# A Three-Helix Minibinder on the Face of Shikimate Kinase

Let me begin with a methionine. It sits on a helix of shikimate kinase, an enzyme of the pathway that makes aromatic amino acids, here from Alphaproteobacteria. Around it lie a serine, an aspartate and a tyrosine, so a binder has to satisfy an oily side chain and polar neighbors together. Our binder was a minibinder of 64 residues.

Every structure and every binding effect I describe was computed; none was measured.

The target sequence: MDKDLVKLLDRPIVMVGLMGAGKTSVGRALARRLGVVFVDSDKEIEAAAGCSVVDIFSMYGEAEFRRVEQRVIERLLDTDPRVKVLSTGEGAFITPAVREILLKNALTIWLKADLELLVKRTNSRNTRPQLLHADSRKILGQLIDERYQTYACADITVETRDENLRKTLDKVICAIKQHITKGKKNGSKETC

The starting design: MSYSEMIDIIKEQRKKFLSENSGNDENIRELVKSFLKKLEKYFKKEYGIDFTISDLKDLLSFQL

Folding the sequences together gives this model.
């Protein structure tokens, strides 16, 4: 556990980014390293709804899903303990109302992966490695074009590479420390 | 066909399905199953695309 860093945290840490960027795995590892609770907002939505997030989205569409998602995220931000790590769905930070709440009430971390890494990770996780007529590369490329400008609004950006989880986690820890130090020292920049 | 075009088609078909199934009190899982089956047939008939139910769920999951 990193006890000195935890003492400096006064709000939830929220992971944002595309599927395949490592939000859940890195977020869980970060929570363990800090000795705080990890929460996955999609799992919380599923628990509240009694069905999978894909089922909700399939039948009732984006608008209804985003309303449920917003209510769940608001509850998670208000629930003790305040300092926790929260993994969000890909579209949560894209939703303007949710983004405003997250930027106001949390330390947001964008896990930024390039297209090739996302393609590799998406294909390796899927028991059906490719959509029949949809190229995962094309889909992910379109999502990058649509979303990365918005994800860039996160407090912290950490670029992920084809590397082990420990190395990515170390980069995240370093970025958090750097962000907190800059805020307290009025913009002084230090390399970790 | 682009991902955006596929999603727009799905949105249109969902609206139609919900209208046609107004008052249907089956549980959500049965409604989803019925809807995805209709989508599978629609894409094959109208565009010659052989999506499975799993493919359709994967397409939708990118929106989450």
């Amino acid at each position: 556990m990193d006890k000195d860093l935890v003492k400096l945290l006064d709000r939830p840490i929220v992971m944002v980014g595309l599927m395949g960027a490592g939000k859940t795995s890195v977020g869980r590892a970060l929570a363990r390293r800090l000795g705080v609770v990890f929460v996955d907002s999609d799992k919380e939505i599923e628990a509240a709804a009694g069905c999978s997030v894909v089922d909700i989205f399939s039948m009732y569409g984006e608008a209804e899903f985003r309303r449920v998602e917003q209510r769940v995220i608001e509850r998670l931000l208000d629930t003790d303990p305040r300092v926790k790590v929260l993994s969000t769905g890909e579209g949560a930070f894209i939703t303007p109302a949710v983004r405003e709440i997250l930027l106001k009430n949390a330390l947001t971390i964008w896990l930024k992966a390039d297209l090739e890494l996302l393609v590799k990770r998406t294909n390796s996780r899927n028991t059906r490695p490719q959509l029949l007529h949809a190229d995962s590369r094309k889909i992910l490329g379109q999502l990058i074009d649509e979303r990365y400008q918005t994800y860039a609004c996160a407090d912290i950006t950490v670029e992920t590479r084809d590397e082990n989880l420990r190395k990515t986690l170390d980069k995240v820890i370093c970025a958090i420390k750097q962000h907190i130090t800059k805020g307290k020292k009025n913009g002084s920049k230090e390399t970790c | 066909m682009s991902y955006s075009e596929m999603i727009d088609i799905i949105k249109e078909q969902r609206k139609k399905f919900l209208s046609e199934n107004s008052g249907n009190d089956e549980n959500i899982r049965e409604l989803v199953k019925s809807f995805l089956k209709k989508l599978e047939k629609y894409f094959k008939k109208e565009y010659g695309i052989d999506f499975t139910i799993s493919d359709l769920k994967d397409l939708l999951s990118f929106q989450l």

The methionine is Met59. In the starting model, Arg14 and Phe17 from the binder's helix 1 and Leu31, Val32 and Phe35 from its helix 2 all touched it. Helix 3 and the chain end covered the target from Val53 to Phe57, and Phe62 reached a second greasy patch around Ile139.

## From Val54 to Ile139

The first mutant combined M6L, F51M and K57P, and its predicted verdict was destabilizing for binding. The starting design stayed the best design so far. Met6 and Phe51 had no steady target contact. Lys57, on helix 3, had lain against the target's Val54 and formed a salt bridge with Asp55. The mutant gave no reliable model of its contacts, but proline carries no charge to offer Asp55 and fits poorly inside a helix, which may have contributed.

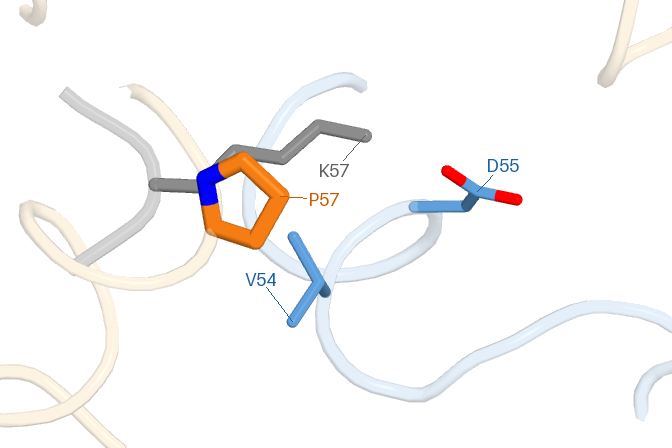
Close-up of K57P, with the old side chain in gray, the new one in orange and the target's Val54 and Asp55 in blue. Throughout, dashed lines are the polar contacts of just the one model drawn; the discussion ignores those that don't recur across predictions.

Next came R14K with F62Y. Against the best design so far, the model called it worse, and it was dropped. Arg14, on helix 1, had used its side chain to hydrogen-bond to the backbone of the target's Phe57 and Ser58, while Phe62, on helix 3, had nestled among Met19, Thr122, Ile139, Leu140 and Leu143. Lysine keeps arginine's charge but has fewer hydrogen-bonding groups, a possible cost. With no dependable pose, the two mutations could not be separated.

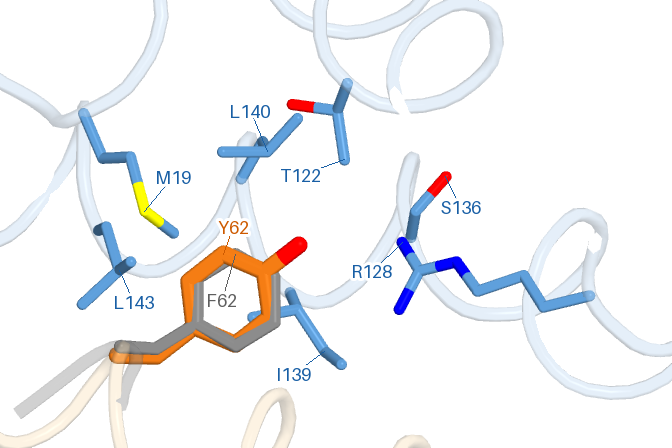
Close-up of F62Y, with the target's Met19, Ile139, Leu140 and Leu143 among the residues drawn.

## The helix at Ser58 and Met59

The third mutant paired F35M with S54P. It was a predicted loss for binding, so the starting design still stood. Phe35, on helix 2, had covered the target's Ser58 and Met59; Ser54, on helix 3, had touched nothing steadily. The new contacts could not be modelled with confidence. Losing the broad aromatic ring beside Met59 may have hurt, though the proline could share the blame.

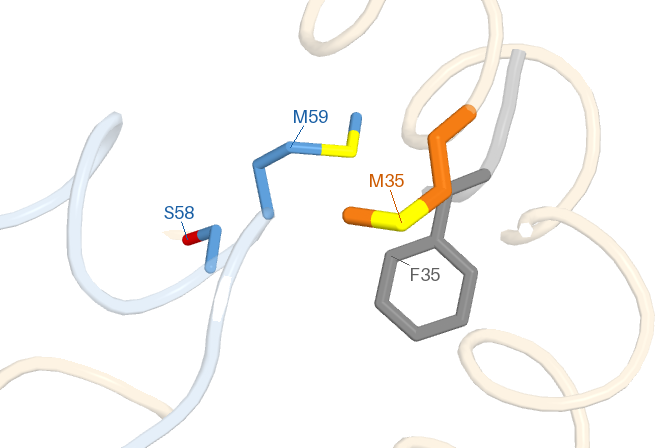
Close-up of F35M, with the target's Ser58 and Met59 drawn.

Then four mutations arrived together: S4A, R14L, R29H and F62S. The predicted interaction with the target suffered badly, and the mutant was set aside. Ser4 had no steady contact. Arg14 held the backbone at Phe57 and Ser58, Arg29 on helix 2 hydrogen-bonded to the backbone of Gly50, and Phe62 filled the patch around Ile139. No trustworthy arrangement replaced these. Serine is small and polar, so it probably suited that greasy patch poorly, but the mutant does not isolate that effect.

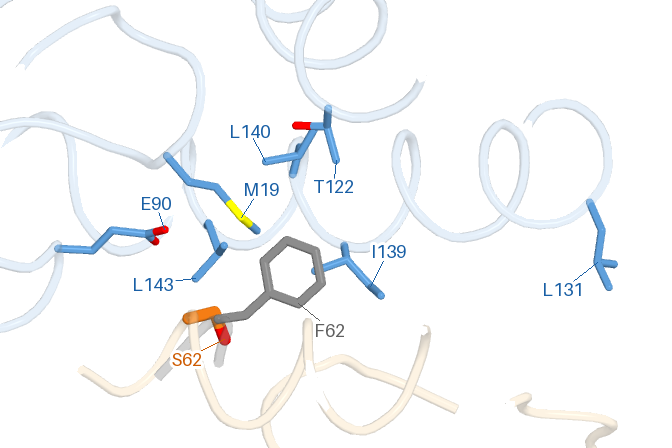
Close-up of F62S, with the target's Met19, Ile139, Leu140 and Leu143 among the residues drawn.

The fifth mutant carried V32A and L36Y, neighbors on helix 2. It showed better predicted binding and became the best design so far. Ala32 still touched the target's Asp55 and Met59, as Val32 had. Leu36 had made no steady contact, whereas Tyr36 hydrogen-bonded to Asp55 and Ser58. Arg14 gave up some contacts, including those with Met59 and Tyr60. A tyrosine hydroxyl suits polar neighbors, so Tyr36 plausibly helped, although V32A came with it.

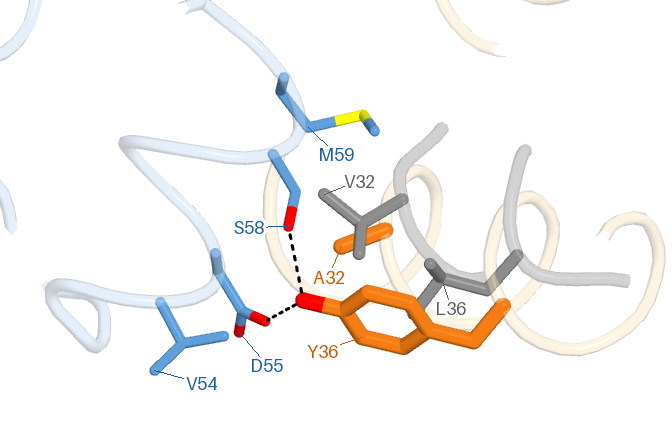
Close-up of V32A and L36Y, with the target's Val54, Asp55, Ser58 and Met59 drawn.

## Lys138, Leu131 and Ile139

Onto that design went S2E, M6Y, D58Q and F62Y. Per the model, this mutant probably enhanced recognition of the target, and it was carried forward. Ser2, in the loop before helix 1, had only grazed Gln142; Glu2 formed a salt bridge with the target's Lys138. Residue 6 stayed without a steady contact. On helix 3, Asp58 lost a salt bridge with Arg125, and Gln58 rested on Leu131 instead. Tyr62 kept Met19, Ile139 and Leu143 but lost Leu140 and a backbone hydrogen bond to Arg147. The new charge pairing at Lys138 is one plausible source of the gain, but the four mutations were never separated.

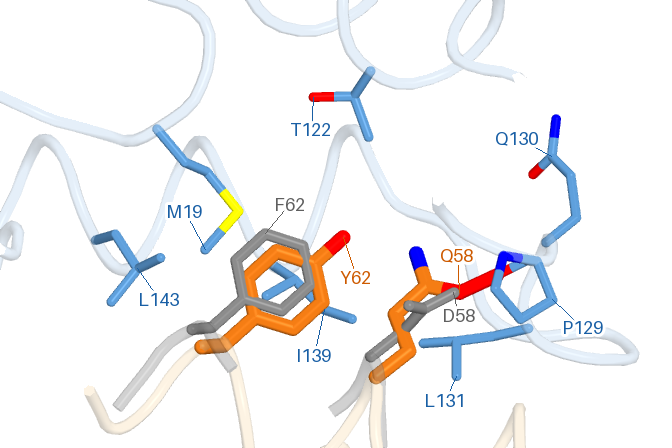
Close-up of F62Y and D58Q, with the target's Met19, Leu131, Ile139 and Leu143 among the residues drawn.

## From Cys51 to Tyr60

The following mutant held I28L and L31A, both on helix 2. Its predicted verdict was stabilizing for binding, and it became the best design so far. Leu28 kept the target's Cys51, Met59 and Tyr60, and exchanged Asp55 for Ile56. Residue 31 grazed Met59 both before and after. Trading an acidic neighbor for an oily one suits leucine and may explain part of the gain.

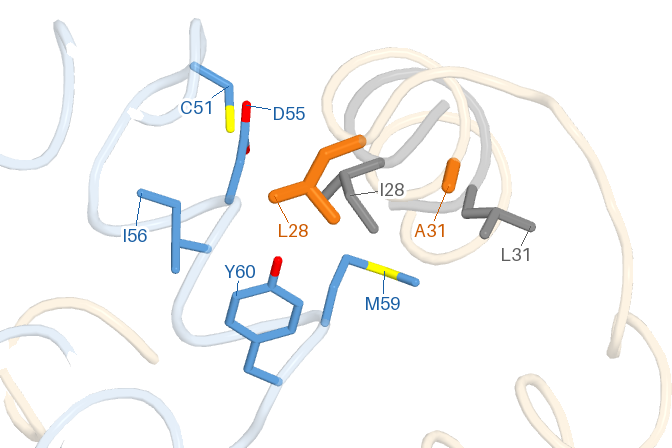
Close-up of I28L and L31A, with the target's Cys51, Asp55, Ile56, Met59 and Tyr60 drawn.

R14S, L28Y, F51I and L64A came next. Against the best design so far, the model ranked this mutant far worse, so it went no further. Ser14 kept a hydrogen bond to the backbone of Ser58 but lost the packing on Ser58 and Gly61. Tyr28 gained a hydrogen bond to Gly50's backbone, yet lost Ile56, Met59 and Tyr60. Ile51 lost Leu131. Ala64, at the chain end, no longer touched Val54 or Phe57, and its backbone hydrogen bonds to Arg66 and Gly91 disappeared. The smaller alanine probably covered too little greasy surface, but it was one of several losses.

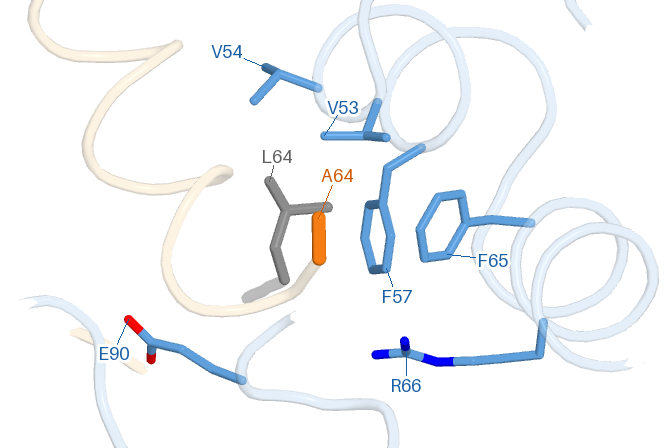
Close-up of L64A, with the target's Val53, Val54, Phe57, Phe65, Arg66 and Glu90 drawn.

## Helices 1 and 2, beyond the contacts

Now consider I9V on helix 1, with E30D and K38Y on helix 2. Together they were a predicted gain for binding, and this mutant became the best design so far. None of the three positions had a steady target contact before or after, so the contacts do not explain the improvement.

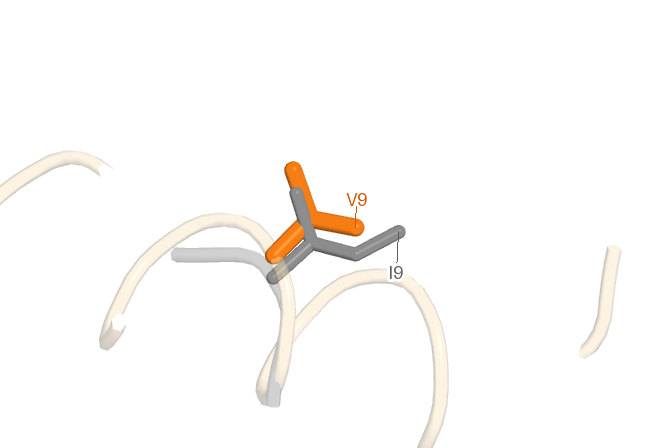
Close-up of I9V, with no target residue near enough to be drawn.

## Lys138, Ser58 and Gly50

E2N, R14H, R29K and L59Q were then combined. The predicted interaction with the target suffered severely, and the best design so far was kept. Glu2 had paired with Lys138 despite the like charge of Asp135 nearby. Arg14 had hydrogen-bonded to the backbone of Ser58, and Arg29 to that of Gly50; Leu59 had no steady contact. The model could not settle on new contacts. Asparagine has no charge to pair with Lys138, which may be part of the loss.

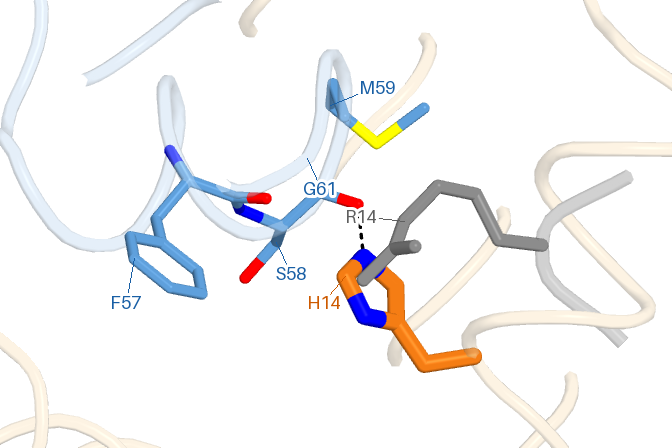
Close-up of R14H, with the target's Phe57, Ser58, Met59 and Gly61 drawn.

Another mutant joined Y3L, F35H, S61V and Y62F. It showed much poorer predicted binding and was rejected. Tyr3 had touched the target's Ile139, Phe35 had covered Ser58 and Met59, Ser61 had skimmed Met19 and Val54, and Tyr62 had rested on Ile139 and Leu140. What followed could not be modelled reliably. Histidine is more polar than phenylalanine and probably a weaker match for Met59, but three other mutations came with it.

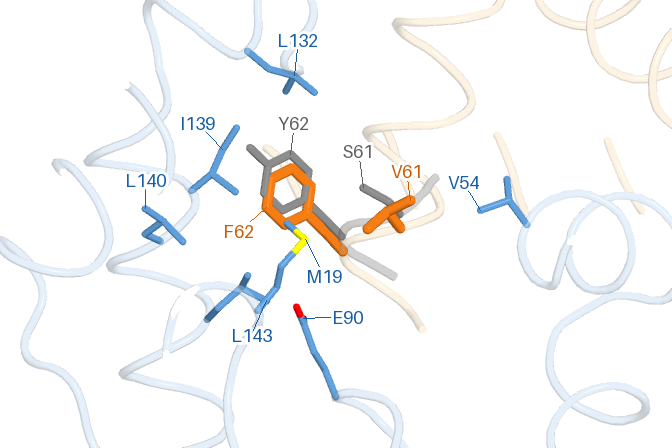
Close-up of Y62F and S61V, with the target's Met19, Val54, Ile139 and Leu140 among the residues drawn.

D25K and R29K formed a simpler pair. Per the model, they probably left recognition of the target intact, and the best design so far did not change. Residue 25, in a loop, touched nothing steadily either way. Lys29 lost Arg29's hydrogen bond to the backbone of Gly50 and only skimmed Cys51 and Asp55. That bond may therefore matter little, unless D25K hid a cost.

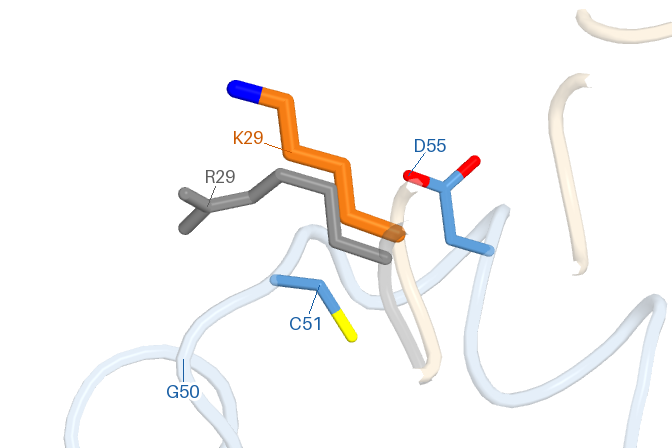
Close-up of R29K, with the target's Gly50, Cys51 and Asp55 drawn.

## Met59, Leu131 and Cys51

A31L, E46N and F51L followed, with a predicted verdict of neutral for binding; the design they were built on was retained. Leu31 lay against Met59, just as Ala31 had. Residue 46 stayed clear of the target. Leu51, in the loop before helix 3, made light contact with Leu131, Leu132 and His133. Such slight contacts probably add little.

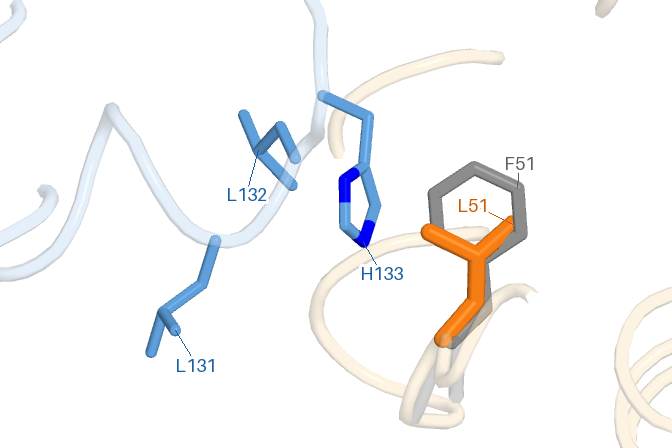
Close-up of F51L, with the target's Leu131, Leu132 and His133 drawn.

L28M and F35V changed two helix 2 residues facing Met59. Against the best design so far, the model judged the mutant far worse, and it was discarded. Met28 kept Cys51, Ile56 and Tyr60 but lost Met59, and Val35 only skimmed Ser58 and Met59. New contacts elsewhere, including a salt bridge between Lys11 and the target's Glu62, did not rescue it. Valine is much smaller than phenylalanine and likely left Met59 poorly covered.

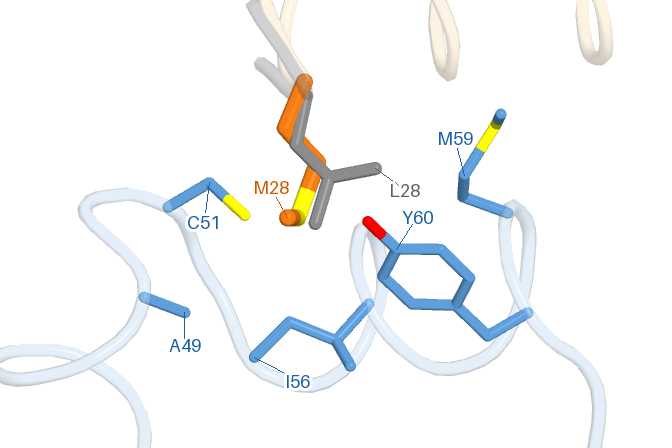
Close-up of L28M, with the target's Cys51, Ile56, Met59 and Tyr60 among the residues drawn.

R29K returned, this time with F51L and L59I. The combination was predicted to be binding-neutral, and it was not carried forward. Lys29 rested on Cys51 in place of the hydrogen bond to Gly50, Leu51 reached Leu131, and Ile59 reached Leu132. The added greasy contacts may simply have balanced the lost hydrogen bond.

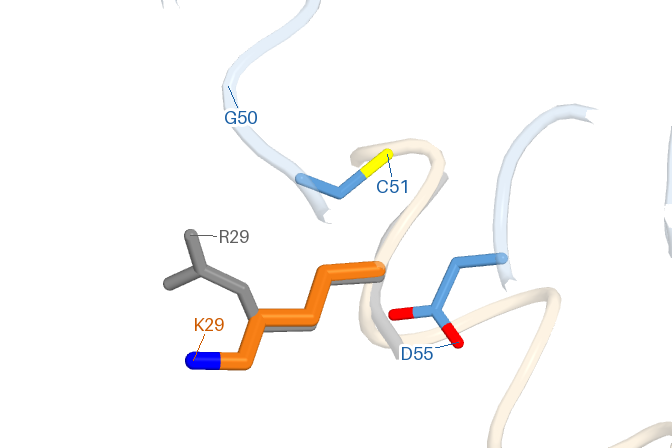
Close-up of R29K, with the target's Gly50, Cys51 and Asp55 drawn.

## The whole interface

The overall best was the mutant that added I9V, E30D and K38Y. It was predicted to bind far better than the starting design, with a confidently modelled interface.

The final design: MEYSEYIDVIKEQRKKFLSENSGNDENLRDAAKSFYKYLEKYFKKEYGIDFTISDLKQLLSYQL

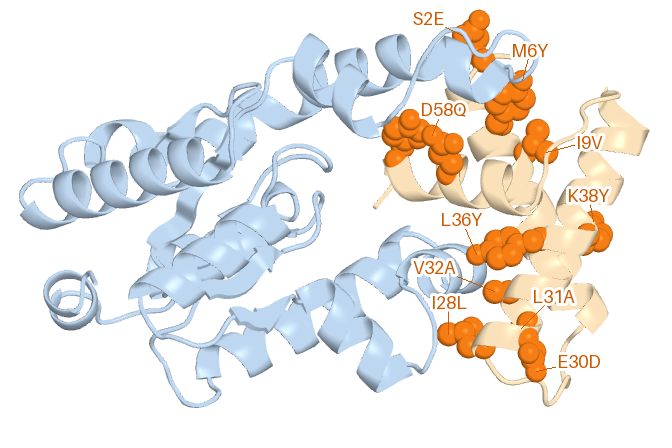
The whole final complex, with the target in pale blue, the binder in pale orange and the side chains that differ from the start as orange spheres.

## What this target wants from a binder

The predictions favor a broad greasy side chain over Met59. Phenylalanine at binder position 35 filled that role, and methionine, histidine and valine there all appeared in losing mutants, though never alone. Position 28 favors leucine, against Cys51, Ile56, Met59 and Tyr60; tyrosine and methionine there came with large losses, again in company. Position 31 looks forgiving, since alanine and leucine both served.

Beside that greasy center, the target offers polar partners. Tyrosine at 36 suits Asp55 and Ser58, with a small alanine at 32 alongside. Arginine at 14 looks worth keeping for the backbone of Ser58: lysine, leucine, serine and histidine all sat in losing combinations. At 29, lysine seems an acceptable stand-in for arginine. Glutamate at 2 suits Lys138, though Asp135 lies close by.

At the edges, the predictions favor an aromatic residue at 62 near Ile139. Phenylalanine and tyrosine both worked there, and the mixed results of swapping them depended on their companions. Leucine at 64 suits the greasy pocket from Val53 to Phe65. The changes to avoid are small or polar replacements at these greasy positions and, more tentatively, prolines within helix 3. Finally, the gain from I9V, E30D and K38Y is a reminder that contacts do not explain everything.